# Fitting a minibinder to biotin carboxyl carrier protein

A methionine projected from a loop at this binding site, offering a long, flexible, nonpolar side chain to any partner. It belonged to the target, the biotin carboxyl carrier protein of acetyl-CoA carboxylase from Actinomycetes, possibly represented here by a single domain. The site also included several leucines and a loop with a phenylalanine between two acidic residues.

Target sequence: MRAPLLGTLYRSPKPGEPPFVEVGDRVEADSALCIVEVMKLMNSVTAGVAGEVSRILVPDAELVEFDQPLFVVRRLP

Starting minibinder, 86 residues: SSAEEARDRRYAENIRDFMRDNGISPGEMREYLLGLLSPRNAARLRRARSAEEAERLLDRLERSGRMSRRRARSALMIMSVVFALQ

Predicted starting complex, target first:
């Protein structure tokens, strides 16, 4: 899963709340993995596939570039 | 290559769609980008009067190590869209 735009990645829906996902979590295609904030506008980014989150590549509150890899989701058989 | 060109076109489309969907002006998008750069790089890029001037500057910054390739591509695509919409 890759960044759709340049922006700031947030792993939680609000400060102090649990992250959307952790490594090992099962997700569906429409499961939110993070927010990418662009110009104070919050953009939910979904997994796009069903599977297991195997890696999280970017820390919370970090600037991400277009097409930067953010998560690895392993499809399950 | 044509794969790189297709990726650049998709990026430009995402920028345009984001701006249209949220009522973002070219000037607002430009200022957002400039706010993400160092003050020196922002001042330099602010002086560009065309996408071609911006490209030449961004190429120099990338080649000199003052800006990463990924950031320079992001900046170039944003500036190209901004100038095209003015």
């Amino acid at each position: 899963m890759r960044a759709p735009l340049l922006g700031t990645l947030y792993r939680s829906p609000k400060p102090g709340e649990p992250p959307f996902v952790e490594v090992g979590d099962r997700v569906e295609a429409d499961s939110a993995l993070c927010i990418v904030e662009v110009m104070k506008l919050m953009n939910s980014v979904t997994a796009g596939v069903a599977g297991e989150v195997s890696r999280i590549l970017v820390p919370d509150a970090e600037l991400v570039e277009f097409d930067q890899p953010l998560f690895v989701v392993r499809r399950l058989p | 290559s044509s794969a790189e060109e297709a990726r650049d076109r998709r990026y430009a489309e995402n920028i345009r769609d984001f701006m249209r969907d949220n009522g973002i002006s070219p000037g607002e998008m430009r200022e957002y980008l400039l706010g993400l750069l160092s003050p020196r790089n922002a001042a330099r890029l602010r002086r560009a009067r065309s996408a071609e001037e911006a490209e030449r500057l961004l190429d120099r910054l990338e080649r000199s190590g003052r800006m990463s390739r990924r950031r320079a591509r992001s900046a170039l695509m944003i500036m190209s869209v901004v100038f095209a919409l003015q």

All structures and outcomes described here were computed, not measured. Each mutant was compared with its parent, the best design up to that point. Target residues are marked as such, and all others belong to the binder.

## The nonpolar patch and its rim

The first mutant, Y32R/R70A, was predicted to be neutral. In the parent, Y32 on helix 2 hydrogen-bonded to the backbone of target L6 and lay against target V38 and M39. R32 instead bonded to the backbone of target M39 and touched target M39 and L41. On helix 5, A70 kept contact with target E65 but not Q68.

The binder also shifted: I24 and L36 lost their contacts, while R10 gained a salt bridge to target D67. Gains may have offset losses, and the starting design remained the parent.

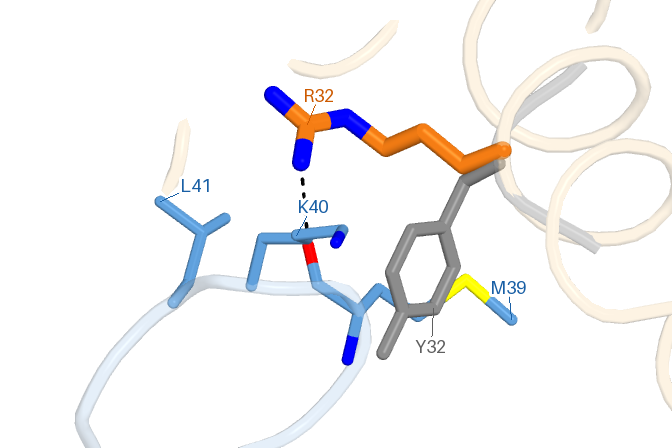
Y32R beside target M39, K40 and L41, with the old binder laid onto the new pose, the old side chain gray, the new one orange and target residues blue. In every panel, a dashed line is a polar contact in that particular model; the text counts only contacts that most of the models share.

I15F/L36F also came out neutral in the prediction. On helix 1, F15 rested against target L5, which isoleucine had only grazed, while F36 on helix 2 met target L6 and L63 just as leucine had. F18 and M29 picked up contacts, but N14 lost its hydrogen bond to the backbone of target P4. The extra bulk brought no net gain and was not kept.

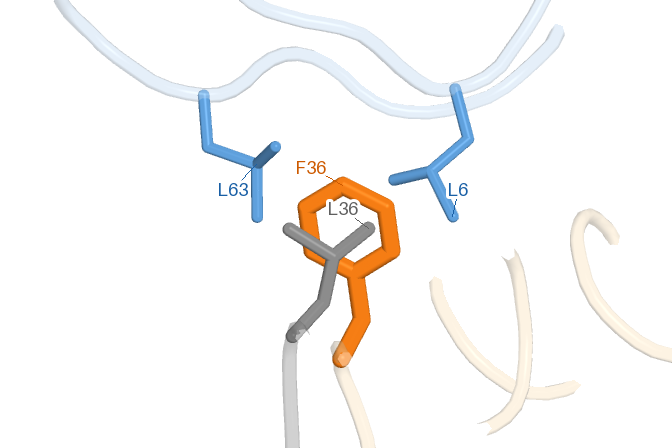
L36F with target L6 and L63.

F18A/R70M was predicted to be deleterious. F18 on helix 1 had covered target L5, V38 and L41, and R70 had lain along target E65 and Q68. The mutant could not be placed reliably. Since position 70 had already accepted alanine in another pairing, loss of the aromatic ring seemed the likelier cause.

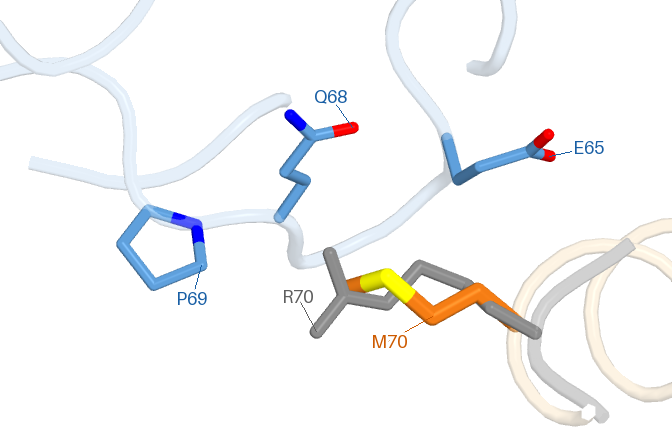
R70M near target E65, Q68 and P69.

For I15F/Y32K, the prediction was strongly deleterious, and no dependable pose emerged. F15 had appeared in a neutral mutant, so suspicion fell on K32. Lysine may have reproduced neither tyrosine's fit against target V38 and M39 nor the alternative arrangement seen with arginine, despite sharing arginine's charge.

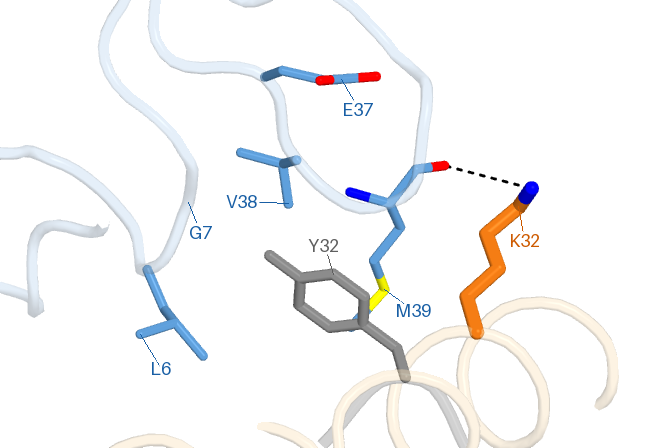
Y32K among target L6, G7, E37, V38 and M39.

F18Y/R70L had a neutral predicted effect and was not carried forward. Y18 preserved the ring's nonpolar contacts and added hydrogen bonds to target N43 and the backbone of target V38, while L70 kept target E65 but lost Q68. New hydrogen bonds need not help, because polar groups must give up water to form them. The two changes could also have cancelled out.

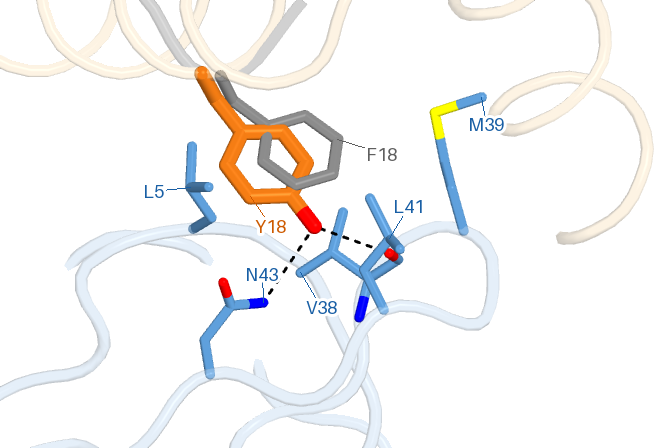
F18Y with target L5, V38, M39, L41 and N43.

Combining F18L/Y32R was predicted to be deleterious, leaving the binder's placement uncertain. Both aromatic rings that had met target V38 were gone. R32 had been tolerated when F18 was present, so the smaller leucine may have been unable to support that shifted arrangement.

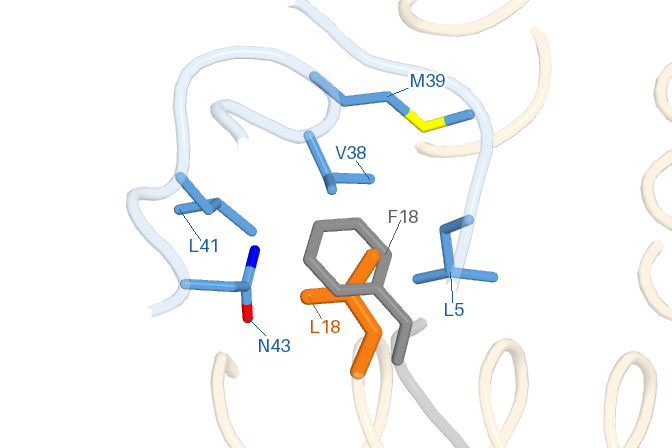
F18L facing target L5, V38, M39, L41 and N43.

A deleterious prediction also followed N22K/E28R. K22 on helix 1 touched target L41 as asparagine had, and R28 on helix 2 settled against target M39, which glutamate had hardly reached. Y11 even gained a hydrogen bond to the backbone of target L6. These contacts did not explain the decline.

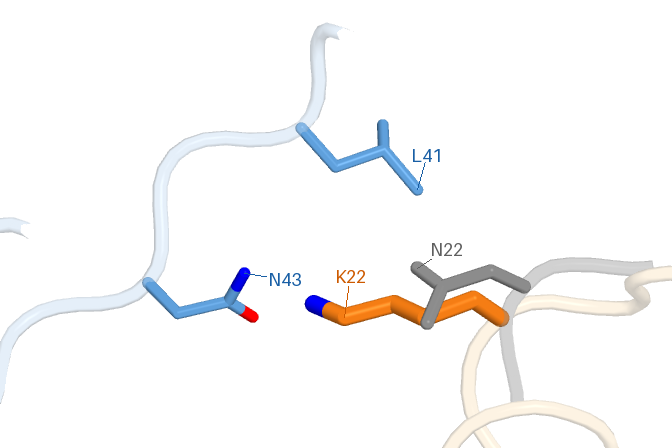
N22K beside target L41 and N43.

## Helices 1 and 2, from target F66 to V38

Y11E/L36V was predicted to be beneficial. E11 on helix 1 stayed against target F66, as tyrosine had, and V36 kept target L63 while releasing target L6. Nearby, R10 now leaned on target F66 and formed a salt bridge with target D67, although S74 lost its hydrogen bond to target E65.

Replacing the bulky tyrosine may have given R10 room. However, its salt bridge had also appeared in neutral mutants, and neither change was tested alone. This mutant became the parent.

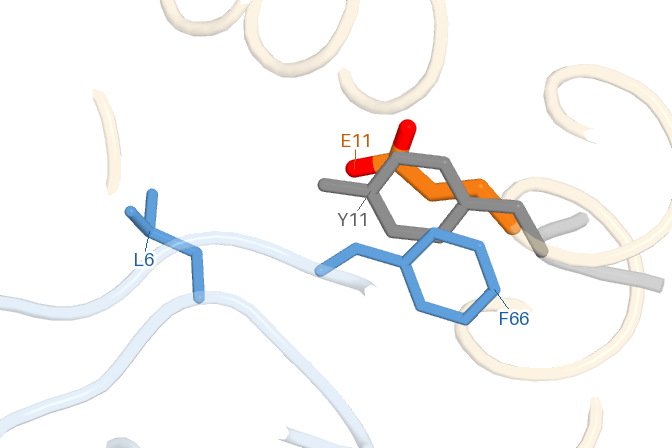
Y11E with target L6 and F66.

On that background, R10F/Y32M was predicted to be strongly deleterious and gave no trustworthy pose. Phenylalanine could not replace the salt bridge from R10 to target D67, and methionine lacked tyrosine's hydroxyl for bonding to the backbone of target L6. Either loss could have mattered.

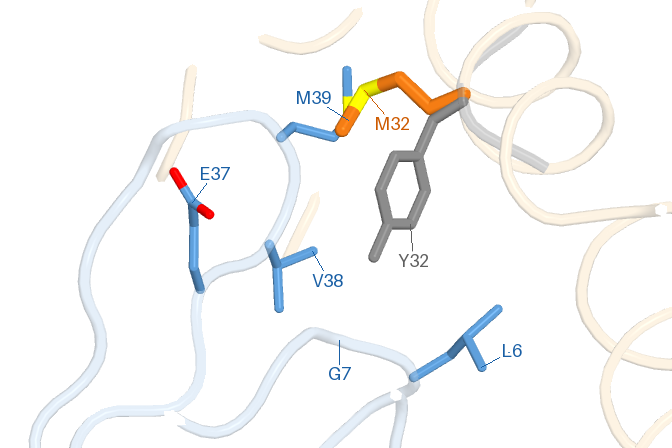
Y32M laid onto the earlier design's pose, near target L6, V38 and M39.

Y32F/S74K likewise drew a strongly deleterious prediction, with the binding geometry unresolved. F32 retained the ring but not the hydroxyl, suggesting a role for the bond to target L6. Yet S74 on helix 5 had only skimmed target E65 and F66, and a long lysine might have fitted poorly there.

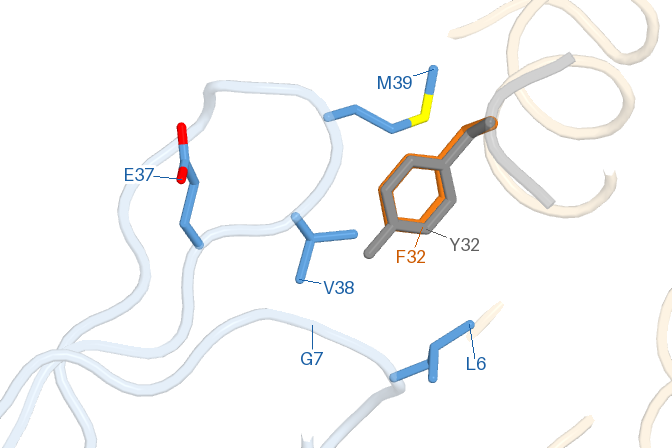
Y32F beside target L6, V38 and M39.

## Around target L5, L6 and M39

The prediction for N14R/I24F was beneficial. On helix 1, R14 exchanged asparagine's hydrogen bond to the backbone of target P4 for contact with target L5 and F66. In the loop after that helix, F24 reached target L41 as well as target M39, which isoleucine had already touched. Elsewhere, M29 met target M39, S74 met target E65, and R71 bonded to the backbone of target L63.

Both larger side chains plausibly covered more nonpolar surface, since arginine has a hydrocarbon stem as well as a charged tip. Both changes joined Y11E/L36V in the new parent.

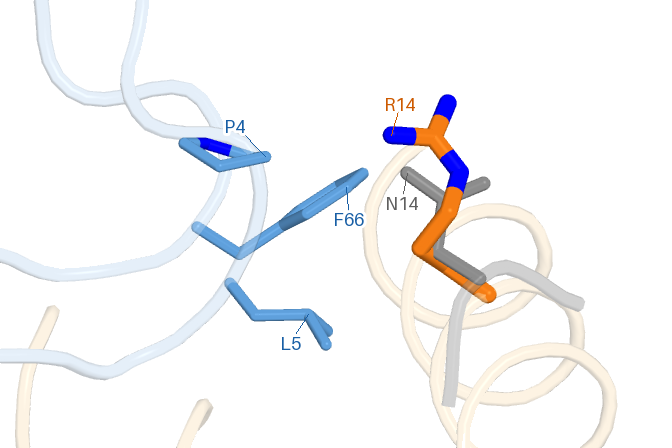
N14R with target P4, L5 and F66.

F24M/L33E was predicted to be strongly deleterious, and no convincing complex was obtained. It removed the ring spanning target M39 and L41 and put a charge on helix 2, where L33 had brushed target L6. Glutamate may have been costly in those nonpolar surroundings, but its effect could not be separated from that of M24.

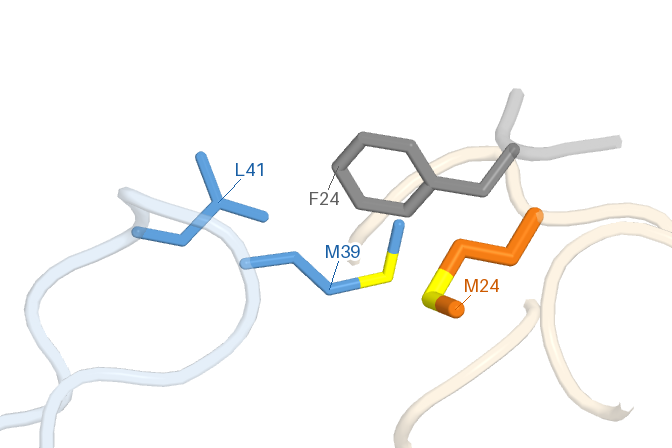
F24M next to target M39 and L41.

With E28L/I78L, the predicted effect was again strongly deleterious. E28 had made only glancing contact with target M39, whereas I78 on helix 5 had rested on target L6. Leucine branches differently from isoleucine and might have spoiled that fit, though without a reliable pose the cause stayed open.

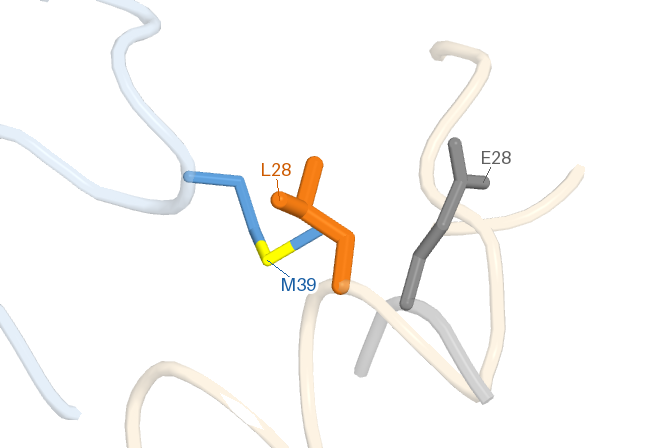
E28L laid onto the earlier design's pose, beside target M39.

Y32I/R70V was strongly deleterious by prediction and could not be positioned with confidence. Isoleucine lacked the ring and hydroxyl with which Y32 had engaged target L6, V38 and M39. In this parent, R70 had also bonded to the backbone of target F66. Both replacements branch close to the backbone, which may additionally have unsettled their helices.

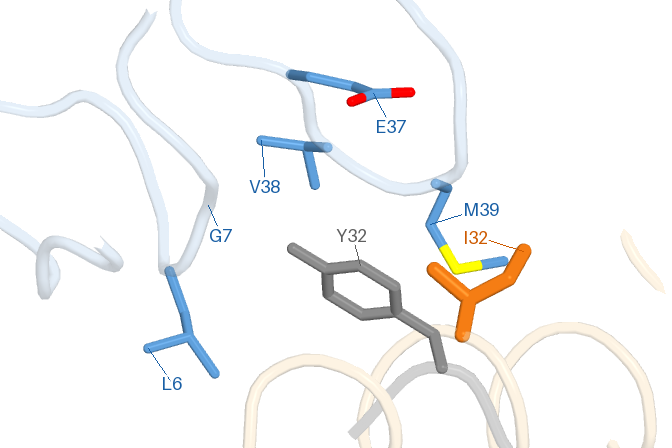
Y32I laid onto the earlier design's pose, with target L6, V38 and M39.

## The target loop at E65 and F66

E11W/R71N was predicted to be strongly deleterious, with no credible pose to inspect. R71 on helix 5 had formed a salt bridge with target E65 and a hydrogen bond to the backbone of target L63. Short, uncharged asparagine was unlikely to do both, and tryptophan may have crowded the space around target F66.

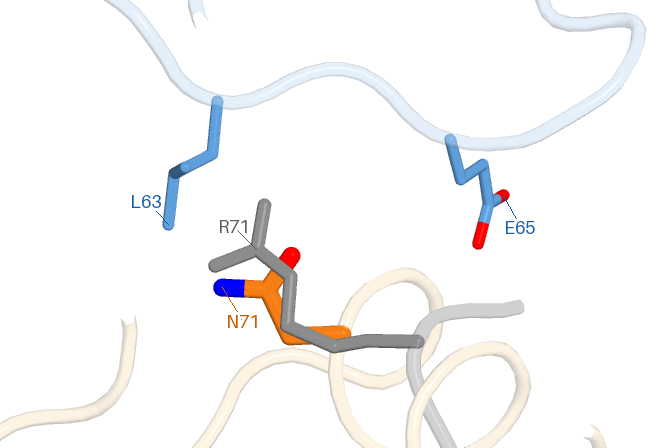
R71N with target L63 and E65.

E11Y/G27E received a strongly deleterious prediction. The restored tyrosine touched target L5 as well as F66, while position 27 on helix 2 had no consistent target contact before or after. Despite gains elsewhere, R10 and R14 both lost contact with target F66, and R71 lost its backbone bond to target L63. Tyrosine may have displaced the neighboring arginines, although an effect of E27 on the binder's own structure could not be excluded.

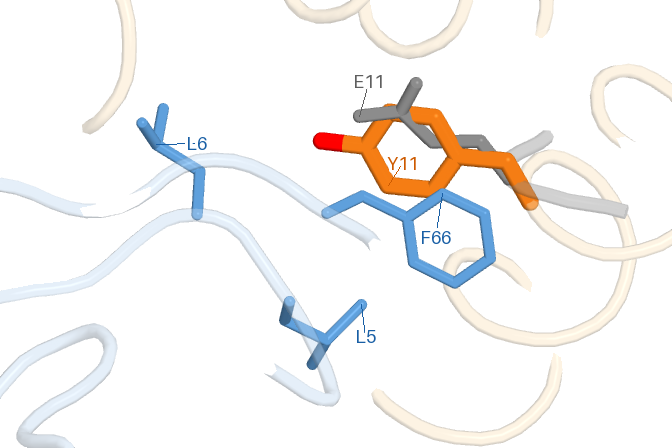
E11Y near target L5, L6 and F66.

## The whole interface

The best design carried Y11E/N14R/I24F/L36V. Together these changes were predicted to be strongly beneficial relative to the start, although confidence in the modelled interface was only moderate.

Final sequence: SSAEEARDRREAERIRDFMRDNGFSPGEMREYLLGVLSPRNAARLRRARSAEEAERLLDRLERSGRMSRRRARSALMIMSVVFALQ

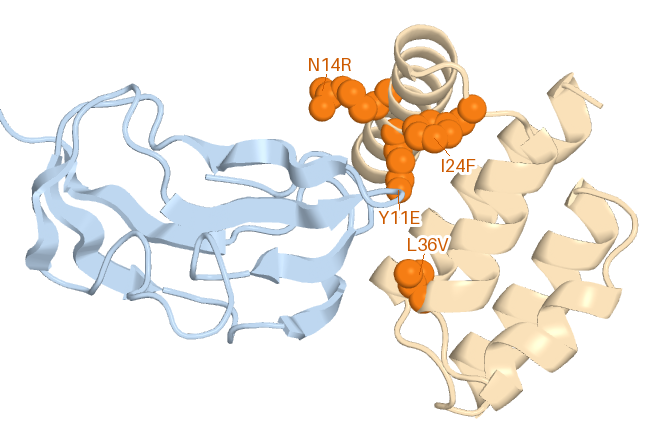
The final complex, with the target pale blue, the binder pale orange and side chains that differ from the start shown as orange spheres.

The predictions favored aromatic cover for the patch formed by target L5, V38, M39 and L41: phenylalanine or tyrosine at binder position 18, phenylalanine at 24, and tyrosine at 32, which also bonded to the backbone of target L6. Aliphatic V36 and I78 covered target L63 and L6, respectively.

At the acidic loop, the favored design placed R10, E11 and R14 around target F66, with salt bridges from R10 to target D67 and from R71 to target E65. Position 70 appeared more permissive, at least in the starting design.

Because changes came in pairs, these individual preferences remained inferences. Within that limit, the predictions argued against removing the rings at 18 and 24, placing a bulky aromatic at 11, charging position 33 or shortening R71. They also favored keeping Y32, whose replacement was tolerated only once, by arginine in a shifted pose.